The target is a DUF427 domain-containing protein, or possibly one domain of it.

Target sequence: MQSPQPIPPKPGQESVWDYPRPPRLEPTQKHIQVICNGVTVADTHRAYRVLETSHPPVYYIPLEDINQTYLLPSPRTTFCEWKGQGRYYTLAIGNVQLPNVAWYYSDPTPAFAAIKNYVAFYAAPMEGCYVDGEKVTPQPGSFYGGWITQDIVGPFKGEPGSWGW

The site spans target strand residues T78, F79 and C80 and loops bearing E81, F143 and P160 through W165. The binder is a helical minibinder of 87 residues.

Starting design: QTAVEKLAKYTDKVAKEFEKYGEKAGKKEAKKLKKERKKFVKNNSIKEIIEFQRAFRDILRKHGKEFTLFLEKYVLDEELIAFLFDK

This is the structural model for those sequences.
């Protein structure tokens, strides 16, 4: 296997290369916000984060902490061997429609049952996504939707040539 | 031979065409992979799709970074990425 050279973490940092595969699911009390088109789409202290080798954390937000009037169902699906079949929402707020910018698992595997119908968001199309007030940098590429904060170091899957990681 | 194994052989052939005859040949052969992917999704389970995703990753590792970059540049689109890679 061709693994990139991990960036050594400084105190207070996490290396994504120390994350496990199969991925770990853990609750977090960090303040998670999603802002789009001038409004708060999601605001929670009750998220889970998924930690997987090579990926920045993905935050899964409970539906009750999301303004669901903004979520339109979408026919797009993806597949994860650990979580199951992913399903997508389009985000519609006023005149803005952002297709396939959020995903969830309606029938997750038993190991991921705690995030059933919880919603994760791509950061790039949002006005801003925040973890404890820090604005997120999106995971490189356009397929994976991990959220990079200053305490997370890579290299990150999604950069050119990284599909085999 | 399983459906997963057949699709993996098609994928491996794309890599071999690229390596032996270059980008144009690789792209031409990849059109066959796209057709076979459609048949596979229609006729096979989510479990089999996921098994193929694992086999595909092994093919990328076997053939190295230049094949991966070729796919990124000339072959991958949003539909194919959603099929080929474990989210």
């Amino acid at each position: 296997m061709q693994s990139p050279q991990p960036i050594p973490p400084k105190p207070g940092q996490e290396s994504v290369w120390d994350y496990p595969r199969p991925p770990r699911l853990e609750p977090t009390q960090k303040h998670i916000q999603v802002i789009c088109n001038g409004v708060t789409v999601a605001d929670t202290h009750r998220a889970y984060r998924v930690l997987e080798t090579s990926h920045p954390p993905v935050y899964y937000i409970p539906l009750e902490d999301i303004n669901q009037t903004y979520l339109l169902p979408s026919p797009r699906t993806t597949f994860c061997e650990w979580k199951g079949q992913g399903r997508y929402y389009t985000l519609a707020i006023g005149n803005v429609q952002l297709p396939n910018v959020a995903w969830y698992y309606s029938d997750p595997t038993p190991a991921f049952a705690a995030i059933k119908n919880y919603v994760a968001f791509y950061a790039a199309p949002m006005e801003g996504c925040y973890v404890d007030g820090e604005k997120v940098t999106p995971q490189p590429g356009s397929f994976y939707g991990g959220w990079i904060t200053q305490d997370i170091v890579g290299p990150f899957k999604g950069e050119p040539g990284s599909w085999g990681w | 031979q399983t459906a997963v194994e057949k699709l993996a052989k098609y994928t491996d052939k794309v890599a071999k065409e690229f390596e032996k005859y270059g980008e144009k040949a690789g792209k031409k052969e990849a059109k066959k992979l796209k057709k076979e992917r459609k048949k596979f999704v229609k006729n096979n389970s989510i479990k089999e799709i996921i098994e193929f995703q694992r086999a595909f990753r092994d093919i990328l590792r076997k053939h190295g970074k230049e094949f991966t970059l070729f796919l990124e540049k000339y072959v991958l689109d949003e539909e194919l990425i959603a099929f080929l890679f474990d989210k």

All structures and binding effects described here come from computation, not experiment. Each candidate makes replacements in the best binder so far, called the parent, which stays in place unless a successor is named.

## Candidate 1

Q: Binder E72, in helix 4, lies against target P160 and W163, hydrogen-bonding to W163 and the G161 backbone. What does E72M do?

A: It is predicted to destabilize the complex severely, leaving no reliable pose. Methionine probably cannot replace the carboxylate's hydrogen bonds.

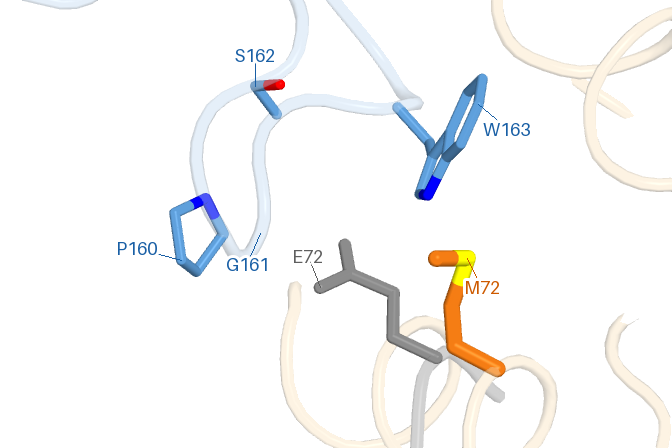
E72M is overlaid on the parent's pose, with the old side chain gray, the new orange, and target P160, G161 and W163 blue. In every panel, a dashed line is a polar contact in that particular model; the discussion ignores those that don't recur across predictions.

## Candidate 2

Q: Binder I46 touches target F79 and Q85, and binder loop residue L76 touches target W163. How do I46V and L76R fare?

A: The pair is predicted to be harmless, but is not kept. Valine retains target F79, while arginine finds no lasting partner. New contacts elsewhere, including binder F56 against target W163, may compensate.

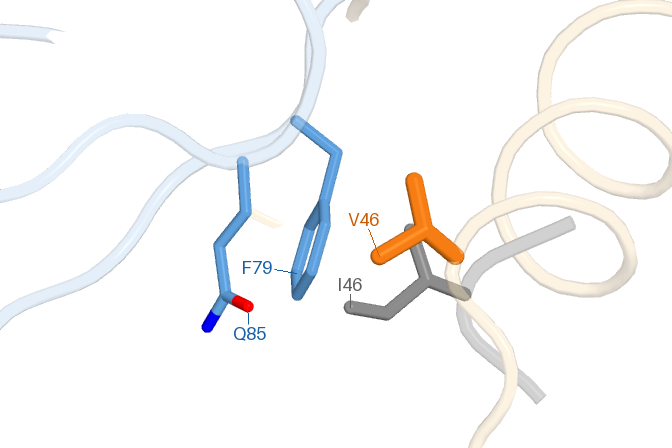
I46V appears beside target F79 and Q85.

## Candidate 3

Q: Binder E66 has no stable target contact, T68 meets target G161 and W163, and L76 also meets W163. What follows from E66P, T68V and L76F?

A: The calculation strongly disfavors them and cannot place the binder reliably. Proline may disrupt helix 4, though its effect is not isolated.

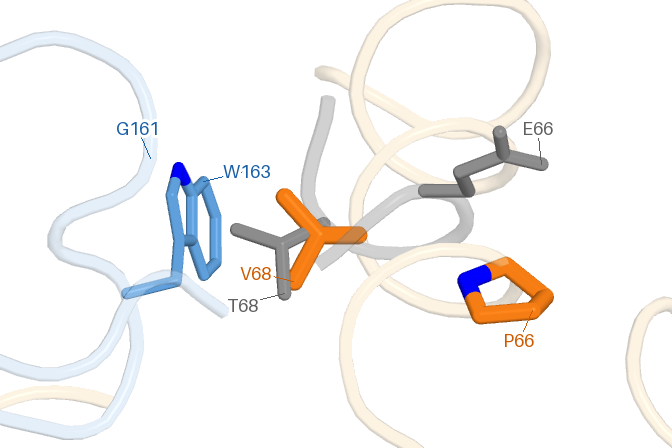
T68V and E66P are shown with target G161 and W163.

## Candidate 4

Q: Binder L60 rests on target W163 and G164, and binder I81 on target F143 and W163. What happens with L60S and I81H?

A: This candidate scores far below the parent, and its pose is uncertain. Both replacements are more polar, plausibly eroding the hydrophobic cover around target W163.

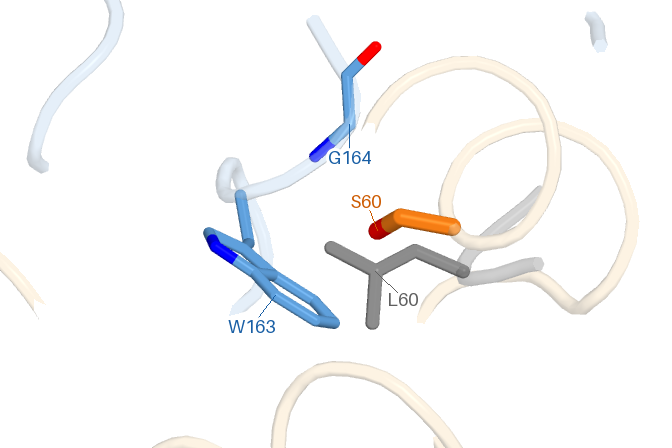
L60S is drawn with target W163 and G164.

## Candidate 5

Q: Binder Q53, in helix 3, only grazes target F79. How does Q53R compare?

A: It is predicted to strengthen binding and becomes the parent. Arginine hydrogen-bonds to the target F79 backbone, probably thanks to its longer reach. That apparently outweighs losing the salt bridge between binder R57 and target E81.

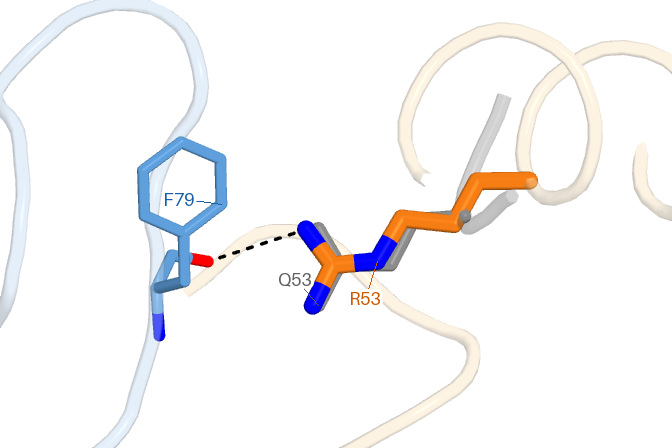
Q53R appears beside target F79.

## Candidate 6

Q: From helix 5, binder I81 contacts target F143 and W163. What is the effect of I81E?

A: Binding is predicted to weaken. Glutamate keeps target F143 but loses W163, and binder K87 leaves target T78. A charge likely suits this aromatic patch poorly.

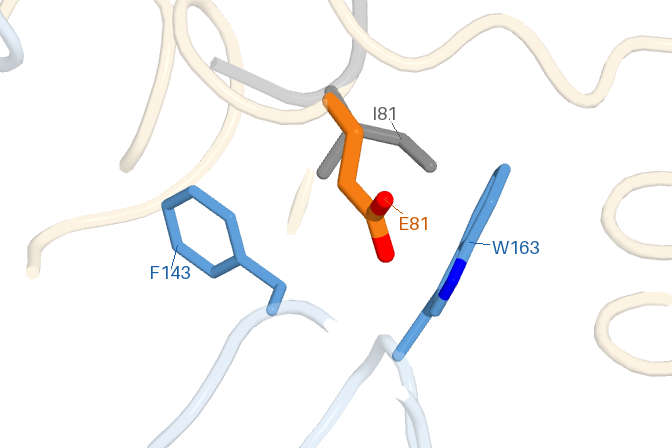
I81E is shown with target F143 and W163.

## Candidate 7

Q: Binder R61 touches target M1 and hydrogen-bonds to the G164 backbone, as binder E72 does to the G161 backbone. The binder's terminal K87 contacts target T78, W103 and F143 and hydrogen-bonds to Y122. What about R61V, E72K and K87G?

A: Together they are predicted to be very harmful. No dependable pose emerges, perhaps because several polar anchors change at once.

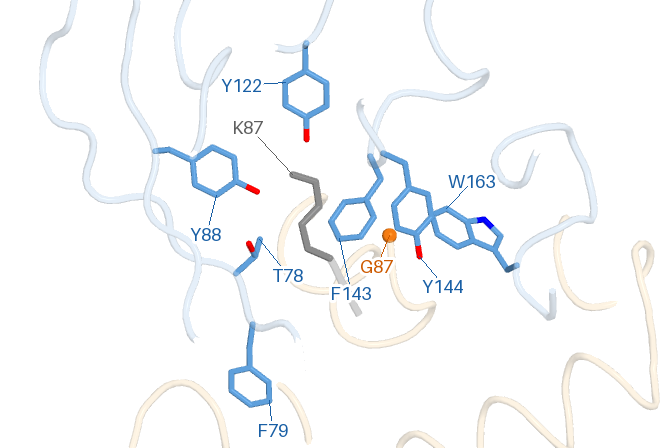
K87G is overlaid on the parent's pose near target T78, Y122 and F143.

## Candidate 8

Q: In helix 3, binder R54 forms a salt bridge with target E81, and binder R57 touches target G164. How do R54Q and R57N fare?

A: They score far below the parent, without a trustworthy pose. Losing the salt bridge is a plausible cause, though the shorter asparagine may contribute.

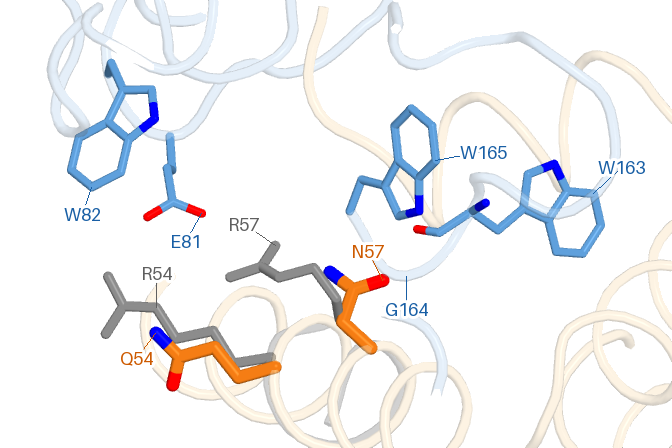
R54Q and R57N appear with target E81, W82 and G164.

## Candidate 9

Q: Binder R53 bonds to the target F79 backbone, L60 meets target W163 and G164, and K87 bonds to target Y122. What do R53K, L60F and K87R do?

A: They are predicted to destabilize the complex greatly, and its geometry is unresolved. Charge and hydrophobic character are preserved, suggesting that shape matters at one or more of these positions.

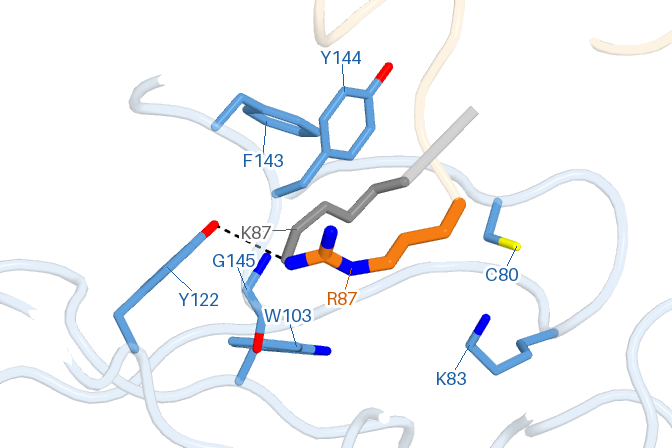
K87R is drawn among target W103, Y122 and F143.

## Candidate 10

Q: Binder E78 pairs with the charge of target R76, and binder loop residue F85 leans on target W163. What follows from E78Y and F85Y?

A: The pair is heavily disfavored by the calculation, with no convincing pose. Either the lost salt bridge or an awkwardly placed hydroxyl could be responsible.

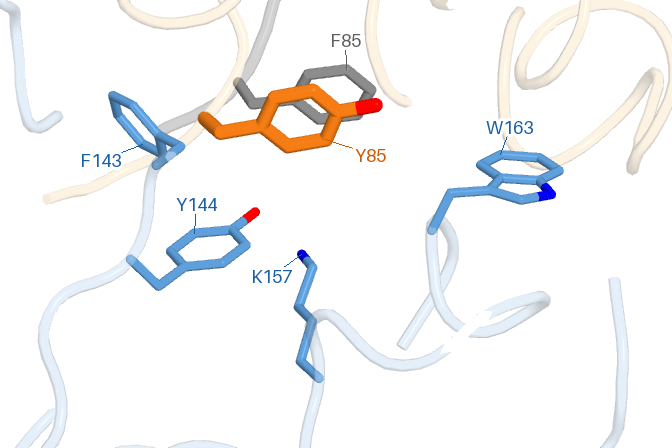
F85Y appears with target F143, Y144 and W163.

## Candidate 11

Q: Binder R57 touches target G164, F85 touches target W163, and K87 bonds to target Y122. How do R57I, F85V and K87L compare?

A: Predicted binding weakens sharply, and the binder's placement is unclear. Removing the aromatic ring or lysine's amino group may explain it.

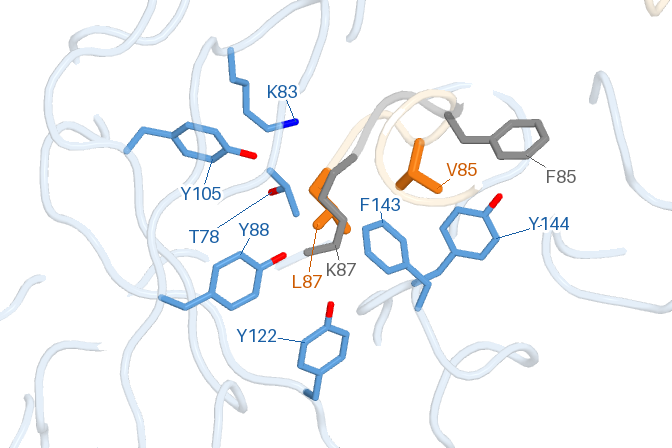
K87L and F85V are shown with target Y88, Y122 and F143.

## Candidate 12

Q: With binder R57 against target G164 and binder F85 against target W163, what do R57K and F85N do?

A: They are predicted to be harmful. Lysine sits near target K157, while asparagine trades target W163 for F143 and a hydrogen bond to Y144. Charge repulsion and lost aromatic packing may outweigh those gains.

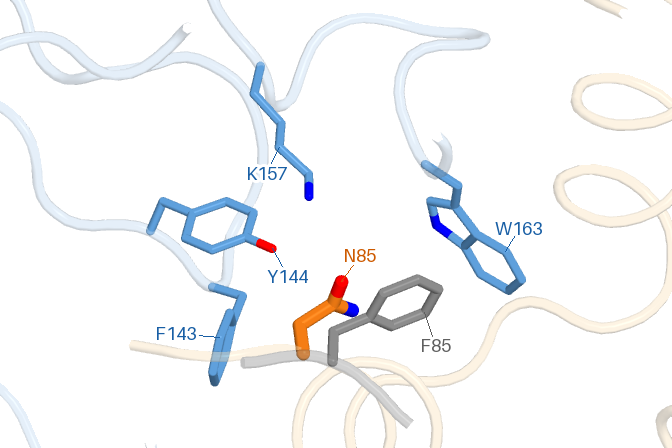
F85N is drawn with target F143, Y144, K157 and W163.

## Candidate 13

Q: Binder A82 brushes target R76, T78 and F143, while binder K87 reaches target T78, W103, Y122 and F143. What about A82V with K87T?

A: The candidate scores below the parent. Both new residues contact target T78 and F143, but threonine misses W103 and the Y122 hydrogen bond, probably because it is too short.

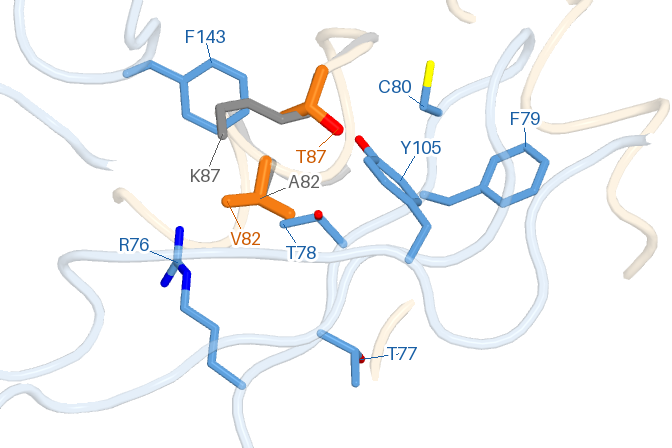
K87T and A82V appear near target R76, T78 and F143.

## Candidate 14

Q: Binder E17, in helix 1, has no regular target partner, R57 touches target G164, and L76 touches target W163. How do E17K, R57F and L76F fare?

A: They are predicted to stabilize the complex, and all enter the parent. Binder F57 contacts target W165 as well as G164, and binder F76 retains target W163. Broader aromatic packing may help, though no single replacement can be credited.

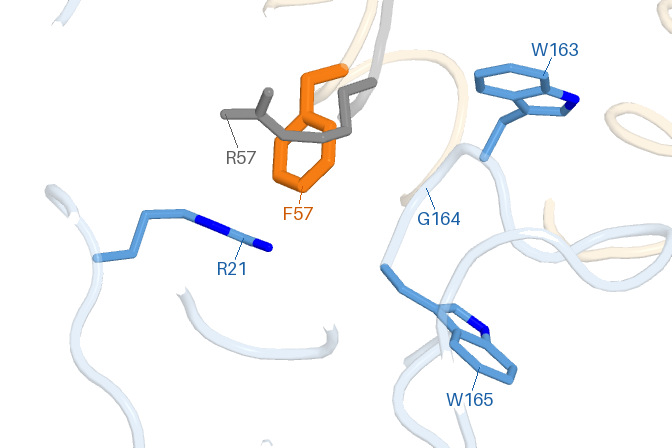
R57F is shown with target R21, G164 and W165.

## Candidate 15

Q: Binder I46, in helix 3, sits against target F79. What does I46Y do?

A: It is predicted to be very harmful, yielding no reliable pose. Since valine appears tolerated in candidate 2, tyrosine may be too bulky.

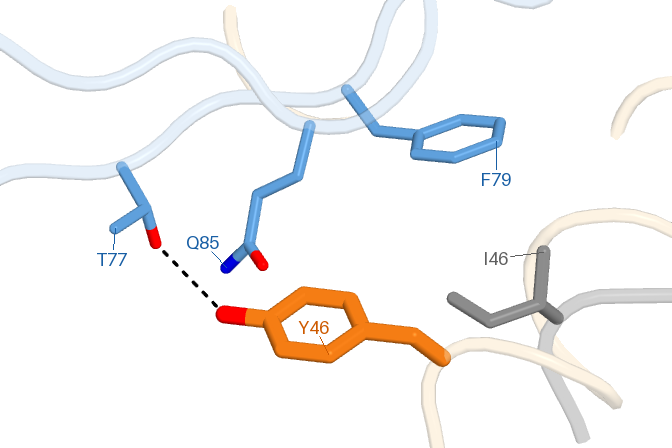
I46Y appears beside target T77, F79 and Q85.

## Candidate 16

Q: Binder R37, in helix 2, makes no lasting target contact, and binder T68 meets target G161 and W163. What follows from R37I and T68V?

A: The calculation favors the pair, which joins the parent. Valine keeps threonine's contacts, binder E72 regains its hydrogen bond to target W163, and binder I37 stays off the interface. A methyl may suit the tryptophan better than a hydroxyl, but neither replacement is isolated. With T68V and L76F both now accepted, E66P looks the likeliest problem in candidate 3.

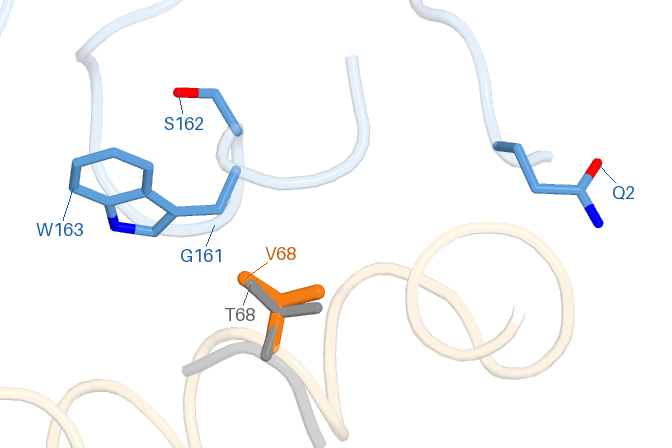
T68V is drawn with target G161, S162 and W163.

## Candidate 17

Q: Binder I81 spans target F143 and W163. How does I81T compare?

A: It scores below the parent. Threonine keeps target W163 but loses F143. Together with I81E, this suggests that reaching both rings takes a sizable nonpolar side chain.

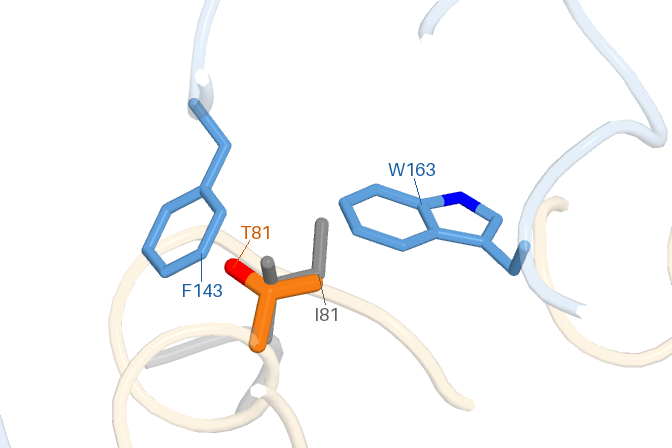
I81T appears with target F143 and W163.

## What the predictions favor

Candidate 16 is the best design and scores far above the start. It carries E17K, R37I, Q53R, R57F, T68V and L76F, and its interface is predicted with confidence.

Final design: QTAVEKLAKYTDKVAKKFEKYGEKAGKKEAKKLKKEIKKFVKNNSIKEIIEFRRAFFDILRKHGKEFVLFLEKYVFDEELIAFLFDK

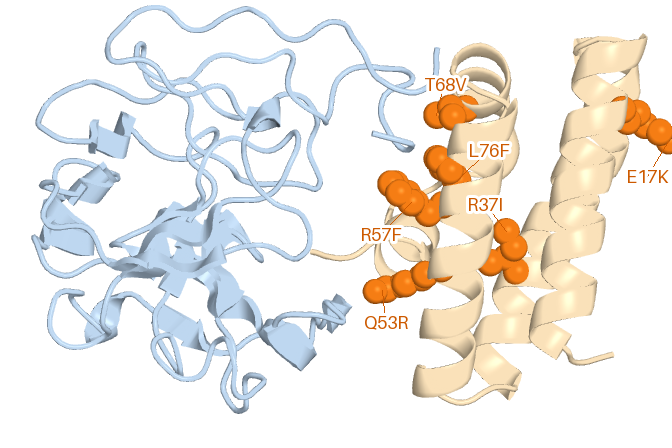
The final complex shows the target in pale blue, the binder in pale orange and the changed side chains as orange spheres.

The predictions favor a hydrophobic cradle for target W163, built from binder L60, V68, F76, I81 and F85, with binder F57 against target W165. A compact aliphatic residue at binder position 46 suits target F79.

Around this packing, they favor specific polar anchors: binder R53 to the target F79 backbone, R54 to target E81, E72 to target G161 and W163, and K87 to target Y88 and Y122. The evidence is cleanest at binder positions 46, 53, 72 and 81, where replacements are tested alone.

The calculations argue against tyrosine at binder position 46, methionine at 72 and polar residues at 81. Combined replacements also caution, less certainly, against proline in helix 4 and against replacing binder R54, L60, F85 or K87, even with similar residues.